# Mutations at the interface of a minibinder with the allophycocyanin alpha chain

The target was the allophycocyanin alpha chain from Cyanophyceae: MFKPLTRLTIDADGRYATDQELQFLQDFLDTAETRVSAYEKIRDNEEQIIHRWEAQKRSLPQDTFHMGDRDVTEICRRDMTNVFRCSITAILFGDLDRLREGLLIWYQTIVRAYNYTEYAKISYKVIQETVKDFLEPDEVAMVLPALKLDHTILSS

The starting design was a minibinder of 67 residues: GLSVYIYDRNGNQLMPPLRLKDNKRSVELVIRLVEVKKRIYSLAKEEDFTIVVRDDDGKELIKITVN

Backbone model:
Amino acid sequence: MFKPLTRLTIDADGRYATDQELQFLQDFLDTAETRVSAYEKIRDNEEQIIHRWEAQKRSLPQDTFHMGDRDVTEICRRDMTNVFRCSITAILFGDLDRLREGLLIWYQTIVRAYNYTEYAKISYKVIQETVKDFLEPDEVAMVLPALKLDHTILSS
Amino acid sequence: GLSVYIYDRNGNQLMPPLRLKDNKRSVELVIRLVEVKKRIYSLAKEEDFTIVVRDDDGKELIKITVN
């Protein structure tokens, strides 16, 4: 269930919600079409977005496709795809706490355990630029908070 | 007034009801909420929900299940 509605119903239990209390719900509903459009575009173009993301990473001087002698290209693609799917779903529902607590805190532990922090720093910054090629500016603004949260947590 | 209830697939009430005044703005807000929630959950194939809207007499005005 999306968090703004749950919080509102708890705070206003036993009385009518005020116009001010409904403002959060109004804002969520007003942005719904933009969030849906962004979600659909990302879903429909996922393979192209991930391919473009890889190409943009390859154009950088730092090699993020090897950990020592091991080629980690496929692992990186799989993990970016999974995190990206969770991130756009969080935007669709307006629930970044679900993204943070349901995926990112756990995956952060994995990233730290394997010393992947430097690759994550680059990977989750590049994806923020990649999506601009596939979305309108208002759609980019809508998804960036989730992508920035990915970067913040996974590069820590 | 209007009371908006949300239930999970097992019939458990997920939150206290949202209480709205019985006016045109509240009716429009409920309609938008139902349509947006139906669209979002259908699109993402996430949790099954049932949304029920009742009047002050307890009469069910709207019942929509998203699966």
């Amino acid at each position: 269930m999306f968090k703004p509605l749950t919080r509102l119903t708890i705070d206003a239990d036993g009385r009518y919600a005020t116009d001010q209390e409904l403002q959060f719900l109004q804002d969520f509903l007003d942005t719904a079409e933009t969030r849906v459009s962004a979600y659909e575009k990302i879903r429909d173009n996922e393979e192209q977005i991930i391919h473009r993301w890889e190409a943009q990473k390859r154009s950088l001087p730092q090699d993020t496709f090897h950990m020592g002698d091991r080629d980690v290209t496929e692992i990186c693609r799989r993990d970016m795809t999974n995190v990206f799917r969770c991130s756009i779903t969080a935007i669709l529902f307006g629930d970044l706490d679900r993204l943070r607590e349901g995926l990112l805190i756990w995956y952060q532990t994995i990233v730290r355990a394997y010393n992947y922090t430097e690759y994550a720093k680059i990977s989750y910054k590049v994806i923020q630029e990649t999506v601009k090629d596939f979305l309108e500016p208002d759609e980019v603004a809508m998804v960036l908070p989730a992508l920035k949260l990915d970067h913040t947590i996974l590069s820590s | 007034g209007l009371s908006v209830y949300i239930y999970d697939r097992n019939g458990n009430q997920l939150m206290p009801p949202l209480r709205l005044k019985d006016n045109k703005r509240s009716v429009e807000l409920v309609i938008r909420l139902v349509e947006v929630k139906k669209r979002i959950y259908s699109l993402a194939k996430e949790e099954d929900f049932t949304i029920v809207v009742r009047d002050d007499d307890g009469k069910e005005l709207i019942k929509i299940t998203v699966n």

The site was largely helical, running from the target's N-terminus through a loop at D13 to A17 and on to about R43, with L92, F93 and R98 joining from farther along the chain. The binder met it mainly with its second strand, its helix and the adjoining loops. All structures and outcomes were computed by a predictive model, and none was confirmed by experiment. Each design was made from, and compared with, the best one so far, called the template.

## L18->R and R39->Q

The variant carrying L18->R and R39->Q was predicted to be far less able to bind the target. In the template, the binder's L18, on the second strand, lay against target L8 and T9, while its helical R39 touched target V36 and formed a salt bridge with target E40. The variant could not be placed reliably. A charge in a largely nonpolar contact, the loss of an ion pair, or both may have been responsible.

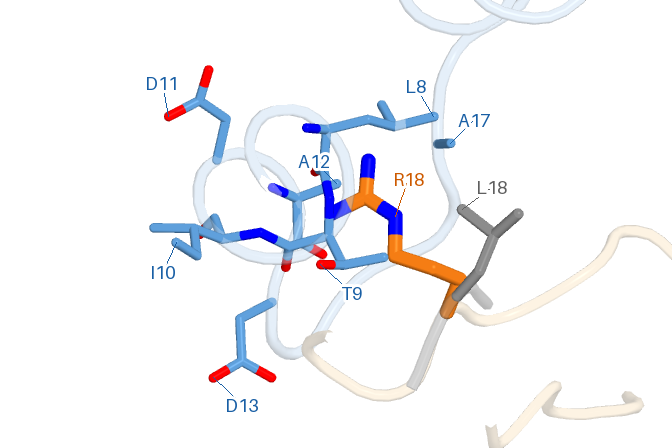
L18->R superimposed on the template's pose near target L8, T9 and A17, with the old side chain gray, the new one orange and target residues blue. Only one of the repeated predictions is pictured each time, with dashes for its possible hydrogen bonds; the text follows the consensus of the predictions, so the two can differ.

## L33->E and R39->D

Our model estimated that L33->E with R39->D greatly diminished binding. The binder's L33 had only grazed target L25 and L29, but glutamate would bring a charge toward those leucines. Aspartate in place of binder R39 would face target E40 with a like charge. No dependable complex emerged, so both explanations remained inferences.

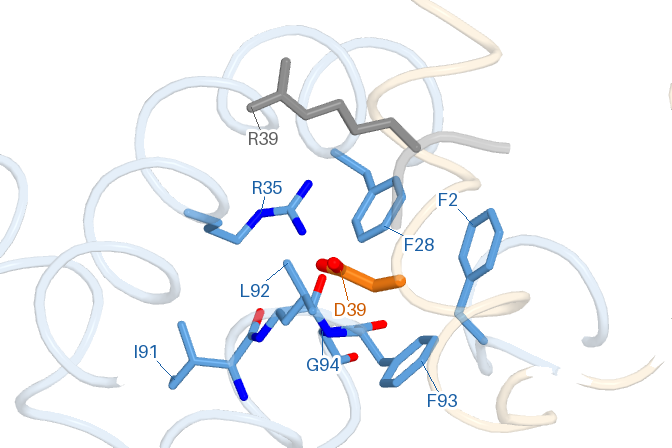
R39->D superimposed on the template's pose, with target F28, R35, L92 and F93.

## L18->V and E46->K

With L18->V and E46->K in place, the binder was predicted to fall far short of the template, and its position on the target was uncertain. Valine kept binder position 18 nonpolar but shortened its reach toward target L8 and T9. The binder's E46, in the loop after the helix, had touched target F93 and paired with target R98, which a lysine would be expected to repel.

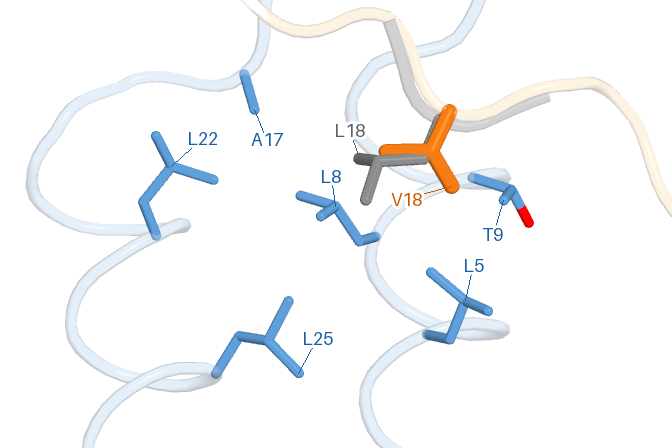
L18->V with target L5, L8, T9 and L22.

## L29->R and A44->Y

Judged against the template, L29->R with A44->Y conferred improved predicted binding. The binder's helical L29 had rested on target L22 and L25. Arginine kept the L22 contact and added a salt bridge to target D19 and a hydrogen bond to target Q26, its long chain apparently suiting a hydrophobic patch with a polar rim. In the loop after the helix, binder Y44 retained alanine's contact with target F93 and also reached target T89. Either mutation could have supplied the gain, and both entered the template.

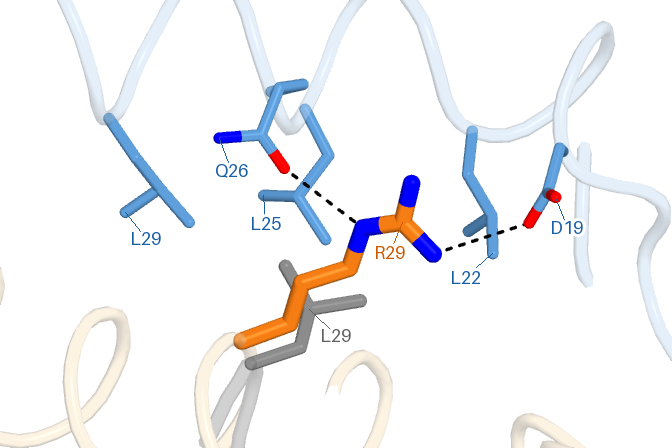
L29->R with target D19, L22, L25 and Q26.

## E46->A and F49->M

Together, E46->A and F49->M appeared in the prediction to impair binding. Alanine gave up both the salt bridge to target R98 and the contact with target F93. On the binder's third strand, M49 reached target F2, where phenylalanine had held no stable contact in this template. The new contact probably failed to repay the loss at position 46, and the template was retained.

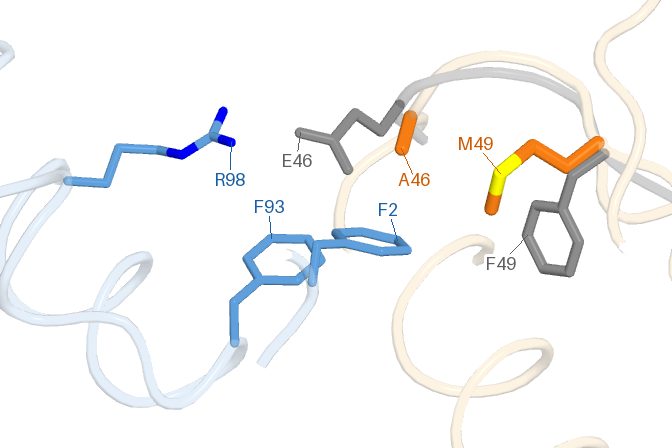
E46->A and F49->M with target F2, F93 and R98.

## P16->L and L20->M

The variant with P16->L and L20->M was predicted to be much better able to bind the target. The binder's P16, in the loop before the second strand, had touched target T9 and I10, and leucine extended that contact to target D13. Binder M20 met target L22, as leucine had. Elsewhere, binder R29 reached target L25 and binder D56 formed a hydrogen bond with target Y16. A larger side chain and a freer backbone at position 16 may have seated the loop better, although neither mutation was tested alone. Both were carried forward.

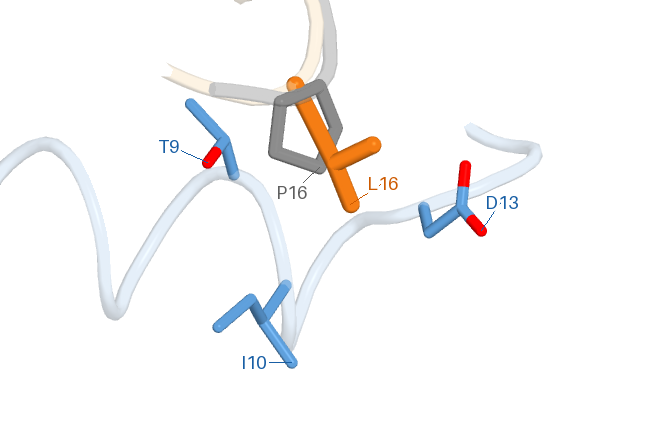
P16->L with target T9, I10 and D13.

## M15->Q, R32->F and L33->D

Our model estimated that M15->Q, R32->F and L33->D together sharply diminished binding, and it found no reliable arrangement of the chains. The binder's M15 had covered target L5 and T9, and its L33 had met target L29; both became polar. Binder R32 had lain along target L29, hydrogen-bonded to its backbone and paired with target E33. A phenylalanine side chain could supply neither polar interaction.

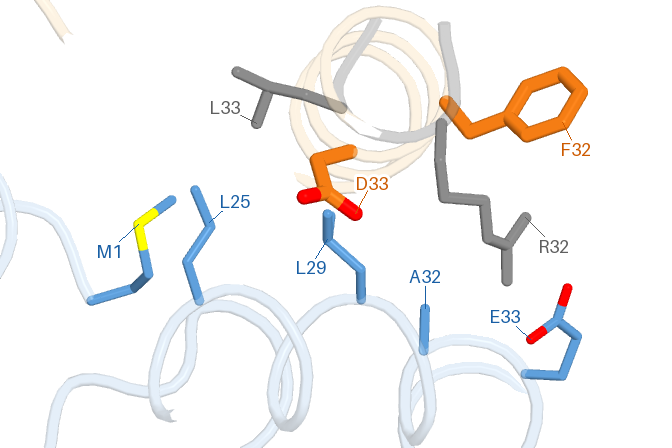
R32->F and L33->D superimposed on the template's pose, with target L25, L29, A32 and E33.

## R19->W and L43->F

With R19->W and L43->F in place, the binder was predicted to underperform the template by a wide margin. On the second strand, binder W19 kept the contact with target Y16 and the main-chain hydrogen bond to target A17. Near the helix's end, binder F43 kept leucine's contacts with target V36, Y39, E40 and L92 and added target R43. These contacts did not explain so large a decline, though the added bulk may have shifted the binder, whose L18, R29 and Y44 each lost a partner.

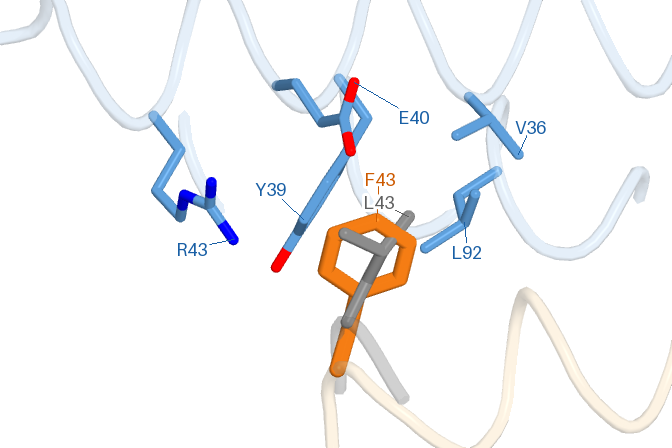
L43->F with target V36, Y39, E40, R43 and L92.

## L14->V, R39->K and L43->F

Judged against the template, L14->V, R39->K and L43->F conferred greatly diminished predicted binding. Binder V14 only brushed target M1, from a loop position that had lacked a stable contact. Binder K39 stayed against target V36 but lost the salt bridge to target E40, despite keeping its charge. This time binder F43 reached target R43 while losing target V36 and L92, suggesting that the ring fitted this hollow less well than leucine.

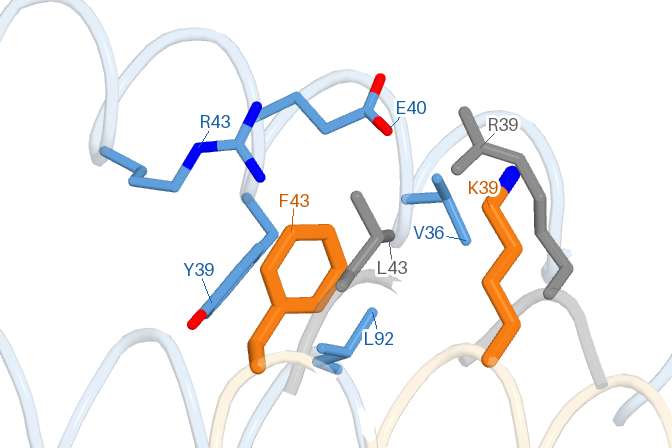
L43->F and R39->K with target V36, Y39, E40, R43 and L92.

## R32->V and L33->E

The pair R32->V and L33->E was predicted to impair binding severely, leaving no trustworthy pose. Valine could not reproduce binder R32's hydrogen bond to the backbone of target L29 or its salt bridge with target E33. Glutamate again put an acid where the binder had met the target's L29 with a leucine, plausibly a poor match for that nonpolar surface.

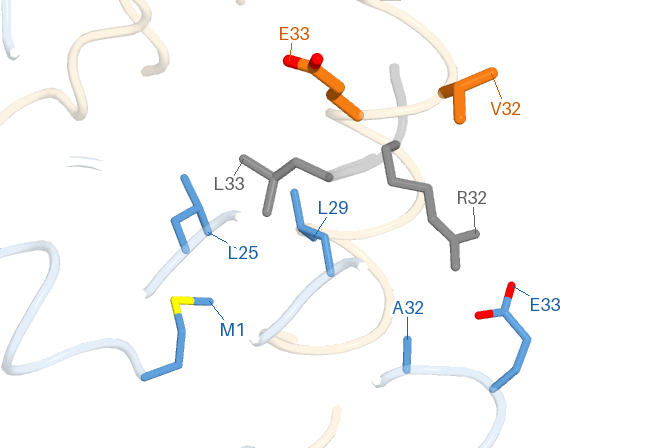
R32->V and L33->E superimposed on the template's pose, with target L25, L29, A32 and E33.

## I6->Y, K37->F and I40->N

The variant combining I6->Y, K37->F and I40->N was predicted to be better able to bind the target. Neither binder I6, on the first strand, nor binder K37, on the helix, had held a stable contact in the template. Now Y6 met target F2 and L5, and F37 met target M1, F2 and F93, bringing aromatic rings onto a hydrophobic surface. Binder N40 preserved isoleucine's contacts with target L92 and F93 and added a hydrogen bond to the L92 backbone. The gain could not be apportioned, and all three joined the template.

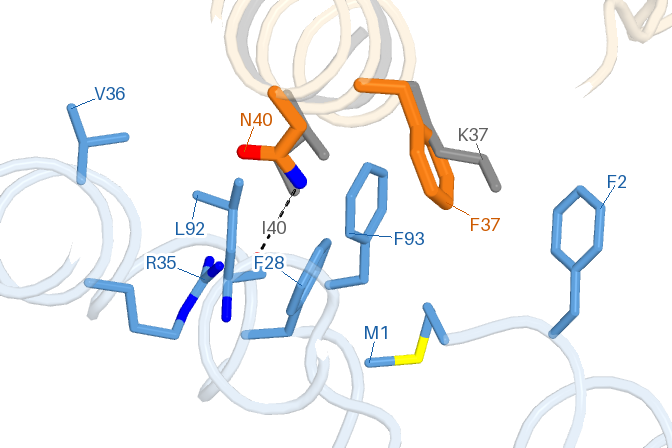
I40->N and K37->F with target M1, F2, L92 and F93.

## L16->S, R32->K and E46->Q

Our model estimated that L16->S, R32->K and E46->Q greatly diminished binding. Binder S16 scarcely reached target T9, whereas leucine had spanned target T9, I10 and D13. Binder K32 stayed beside target L29 and paired with target D30, but lost the hydrogen bond to the backbone. Binder Q46 kept target F93 and exchanged the salt bridge with target R98 for a hydrogen bond to target Y39. The new polar contacts apparently did not offset these losses.

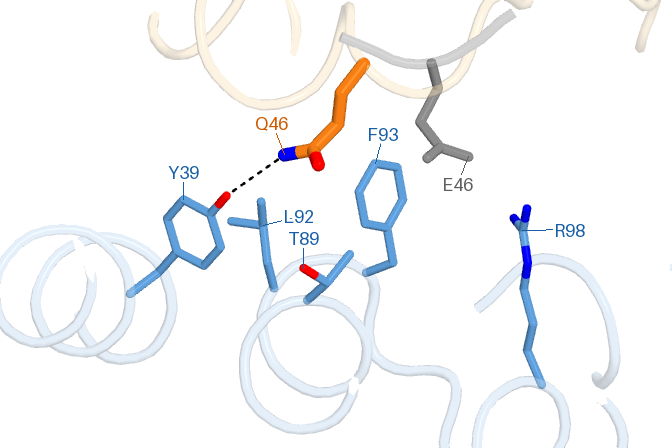
E46->Q with target Y39, F93 and R98.

## K21->L and F49->L

With K21->L and F49->L in place, the binder was predicted to perform far below the template. Binder L21, in the loop after the second strand, still touched target Y16, and binder L49 still touched target F2, as F49 did in this template. Binder F37 lost target F93, perhaps because the smaller residue at position 49 loosened the aromatic cluster, but the contacts explained little of the decline.

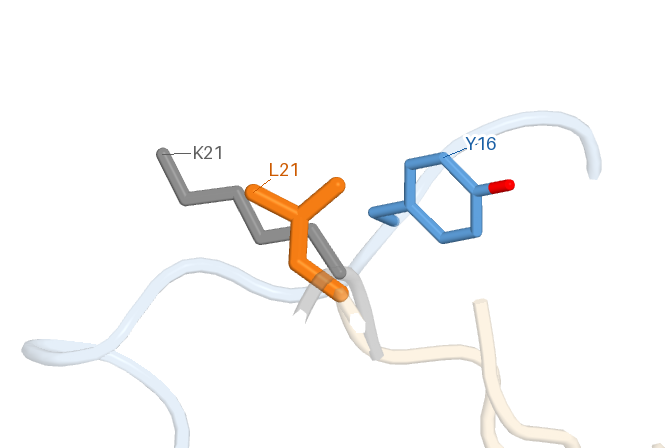
K21->L with target Y16.

## L33->V, L43->Y and E46->R

Judged against the template, L33->V, L43->Y and E46->R conferred much weaker predicted binding, and the complex could not be modelled with confidence. Binder L33 had by now come to span target L25, F28 and L29, which the shorter valine might not reach. Tyrosine placed another ring in the hollow occupied by binder L43, and arginine at binder position 46 would confront target R98 with a like charge.

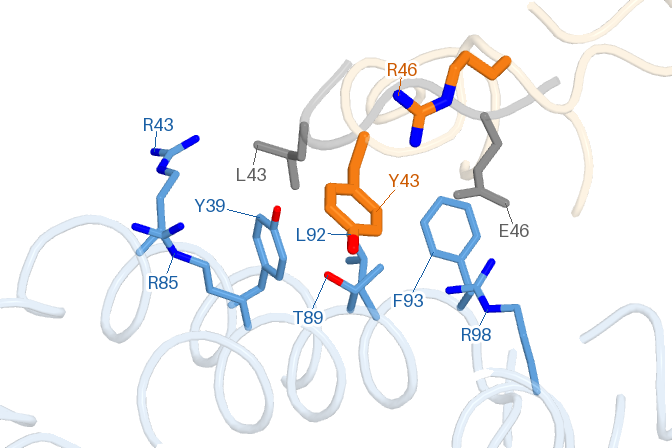
L43->Y and E46->R superimposed on the template's pose, with target Y39, L92, F93 and R98.

## S26->N and E28->R

The combination of S26->N and E28->R appeared in the prediction to impair binding. Neither of these positions on the binder's helix had engaged the target steadily. Afterward, N26 only skimmed target L22, and R28 still had no stable partner. Binder V36 lost target F28 and L29 while binder L18 gained target L5 and L22, suggesting an indirect shift, but no clear cause emerged.

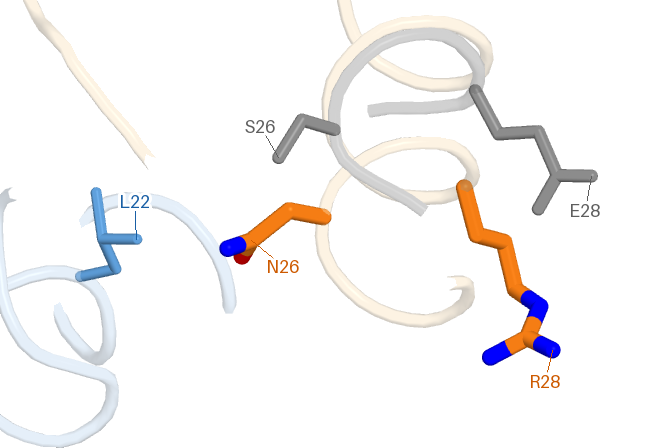
S26->N and E28->R with target L22.

## K21->P and R32->Q

The variant with K21->P and R32->Q was predicted to be less able to bind the target. Binder P21 kept the contact with target Y16. Binder Q32 preserved both of arginine's interactions with target L29 and added hydrogen bonds to target Q26 and D30. However, binder L33 and V36 both lost target F28. Additional hydrogen bonds thus did not guarantee a gain, and the cost may have come from poorer packing or from proline constraining the loop.

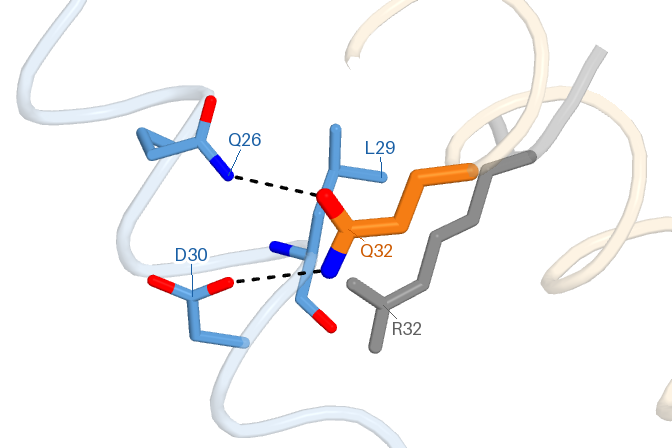
R32->Q with target Q26, L29 and D30.

## S3->I and L33->M

Our model estimated that S3->I with L33->M boosted binding. Position 3, on the binder's first strand, made no lasting target contact before or after. Binder M33 touched only target L29, where leucine had also met target L25 and F28. Elsewhere, binder L18 regained target L22 and binder R19 regained target R15, while Y6 and F37 each lost a partner. The contacts did not account for the improvement. Isoleucine may have stabilized the strand, or flexible methionine may have eased the helix's fit. Both mutations were kept.

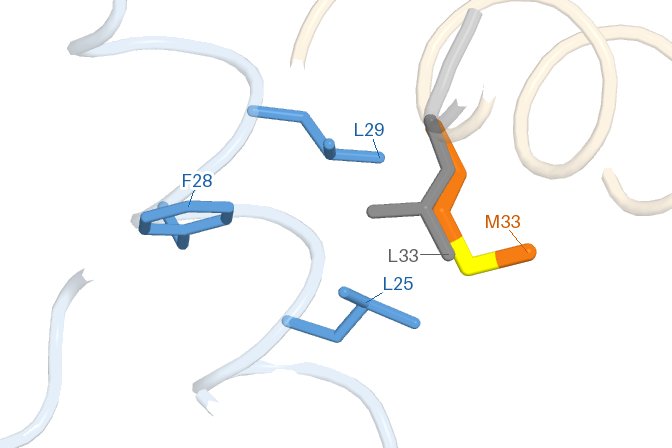
L33->M with target L25, F28 and L29.

## The resulting binder

The best design overall carried S3->I, I6->Y, P16->L, L20->M, L29->R, L33->M, K37->F, I40->N and A44->Y. It was predicted to bind far better than the starting design, through a confidently modelled interface.

Its sequence was: GLIVYYYDRNGNQLMLPLRMKDNKRSVERVIRMVEVFKRNYSLYKEEDFTIVVRDDDGKELIKITVN

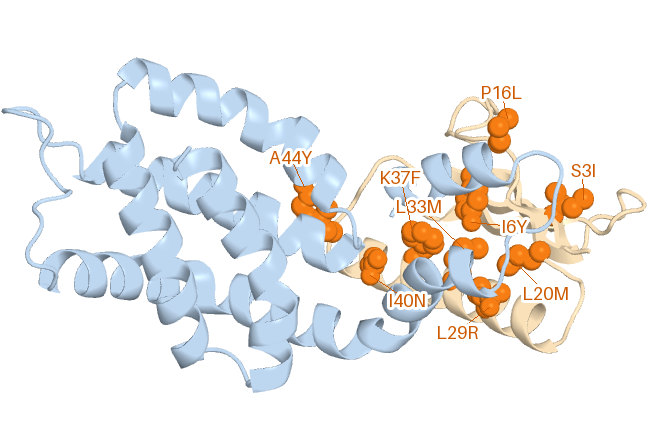
The final complex, with the target pale blue, the binder pale orange and side chains that differ from the start as orange spheres.

## What the predictions favored

Because mutations were always made in groups, preferences at single positions remained inferences. Along the target's N-terminal helix, the predictions favored substantial nonpolar side chains at binder positions 15, 16 and 18, beside a main-chain hydrogen bond from position 19 to target A17 and methionine at 20 against target L22. They favored aromatic residues at binder positions 6, 37, 44 and 49, around target M1, F2 and F93, and asparagine at 40 to engage the backbone of target L92.

Charged residues were favored where the target offered a partner: arginines at binder positions 29, 32 and 39 for target D19, E33 and E40, and glutamate at 46 for target R98. Every design that replaced R32, R39 or E46 fared worse, even with a conservative substitute. Between these anchors, the predictions favored leucine or methionine at binder position 33 and leucine at 43. They argued against acids or valine at 33, aromatic rings at 43, shorter or polar replacements at 15, 16 and 18, and a positive charge facing target R98.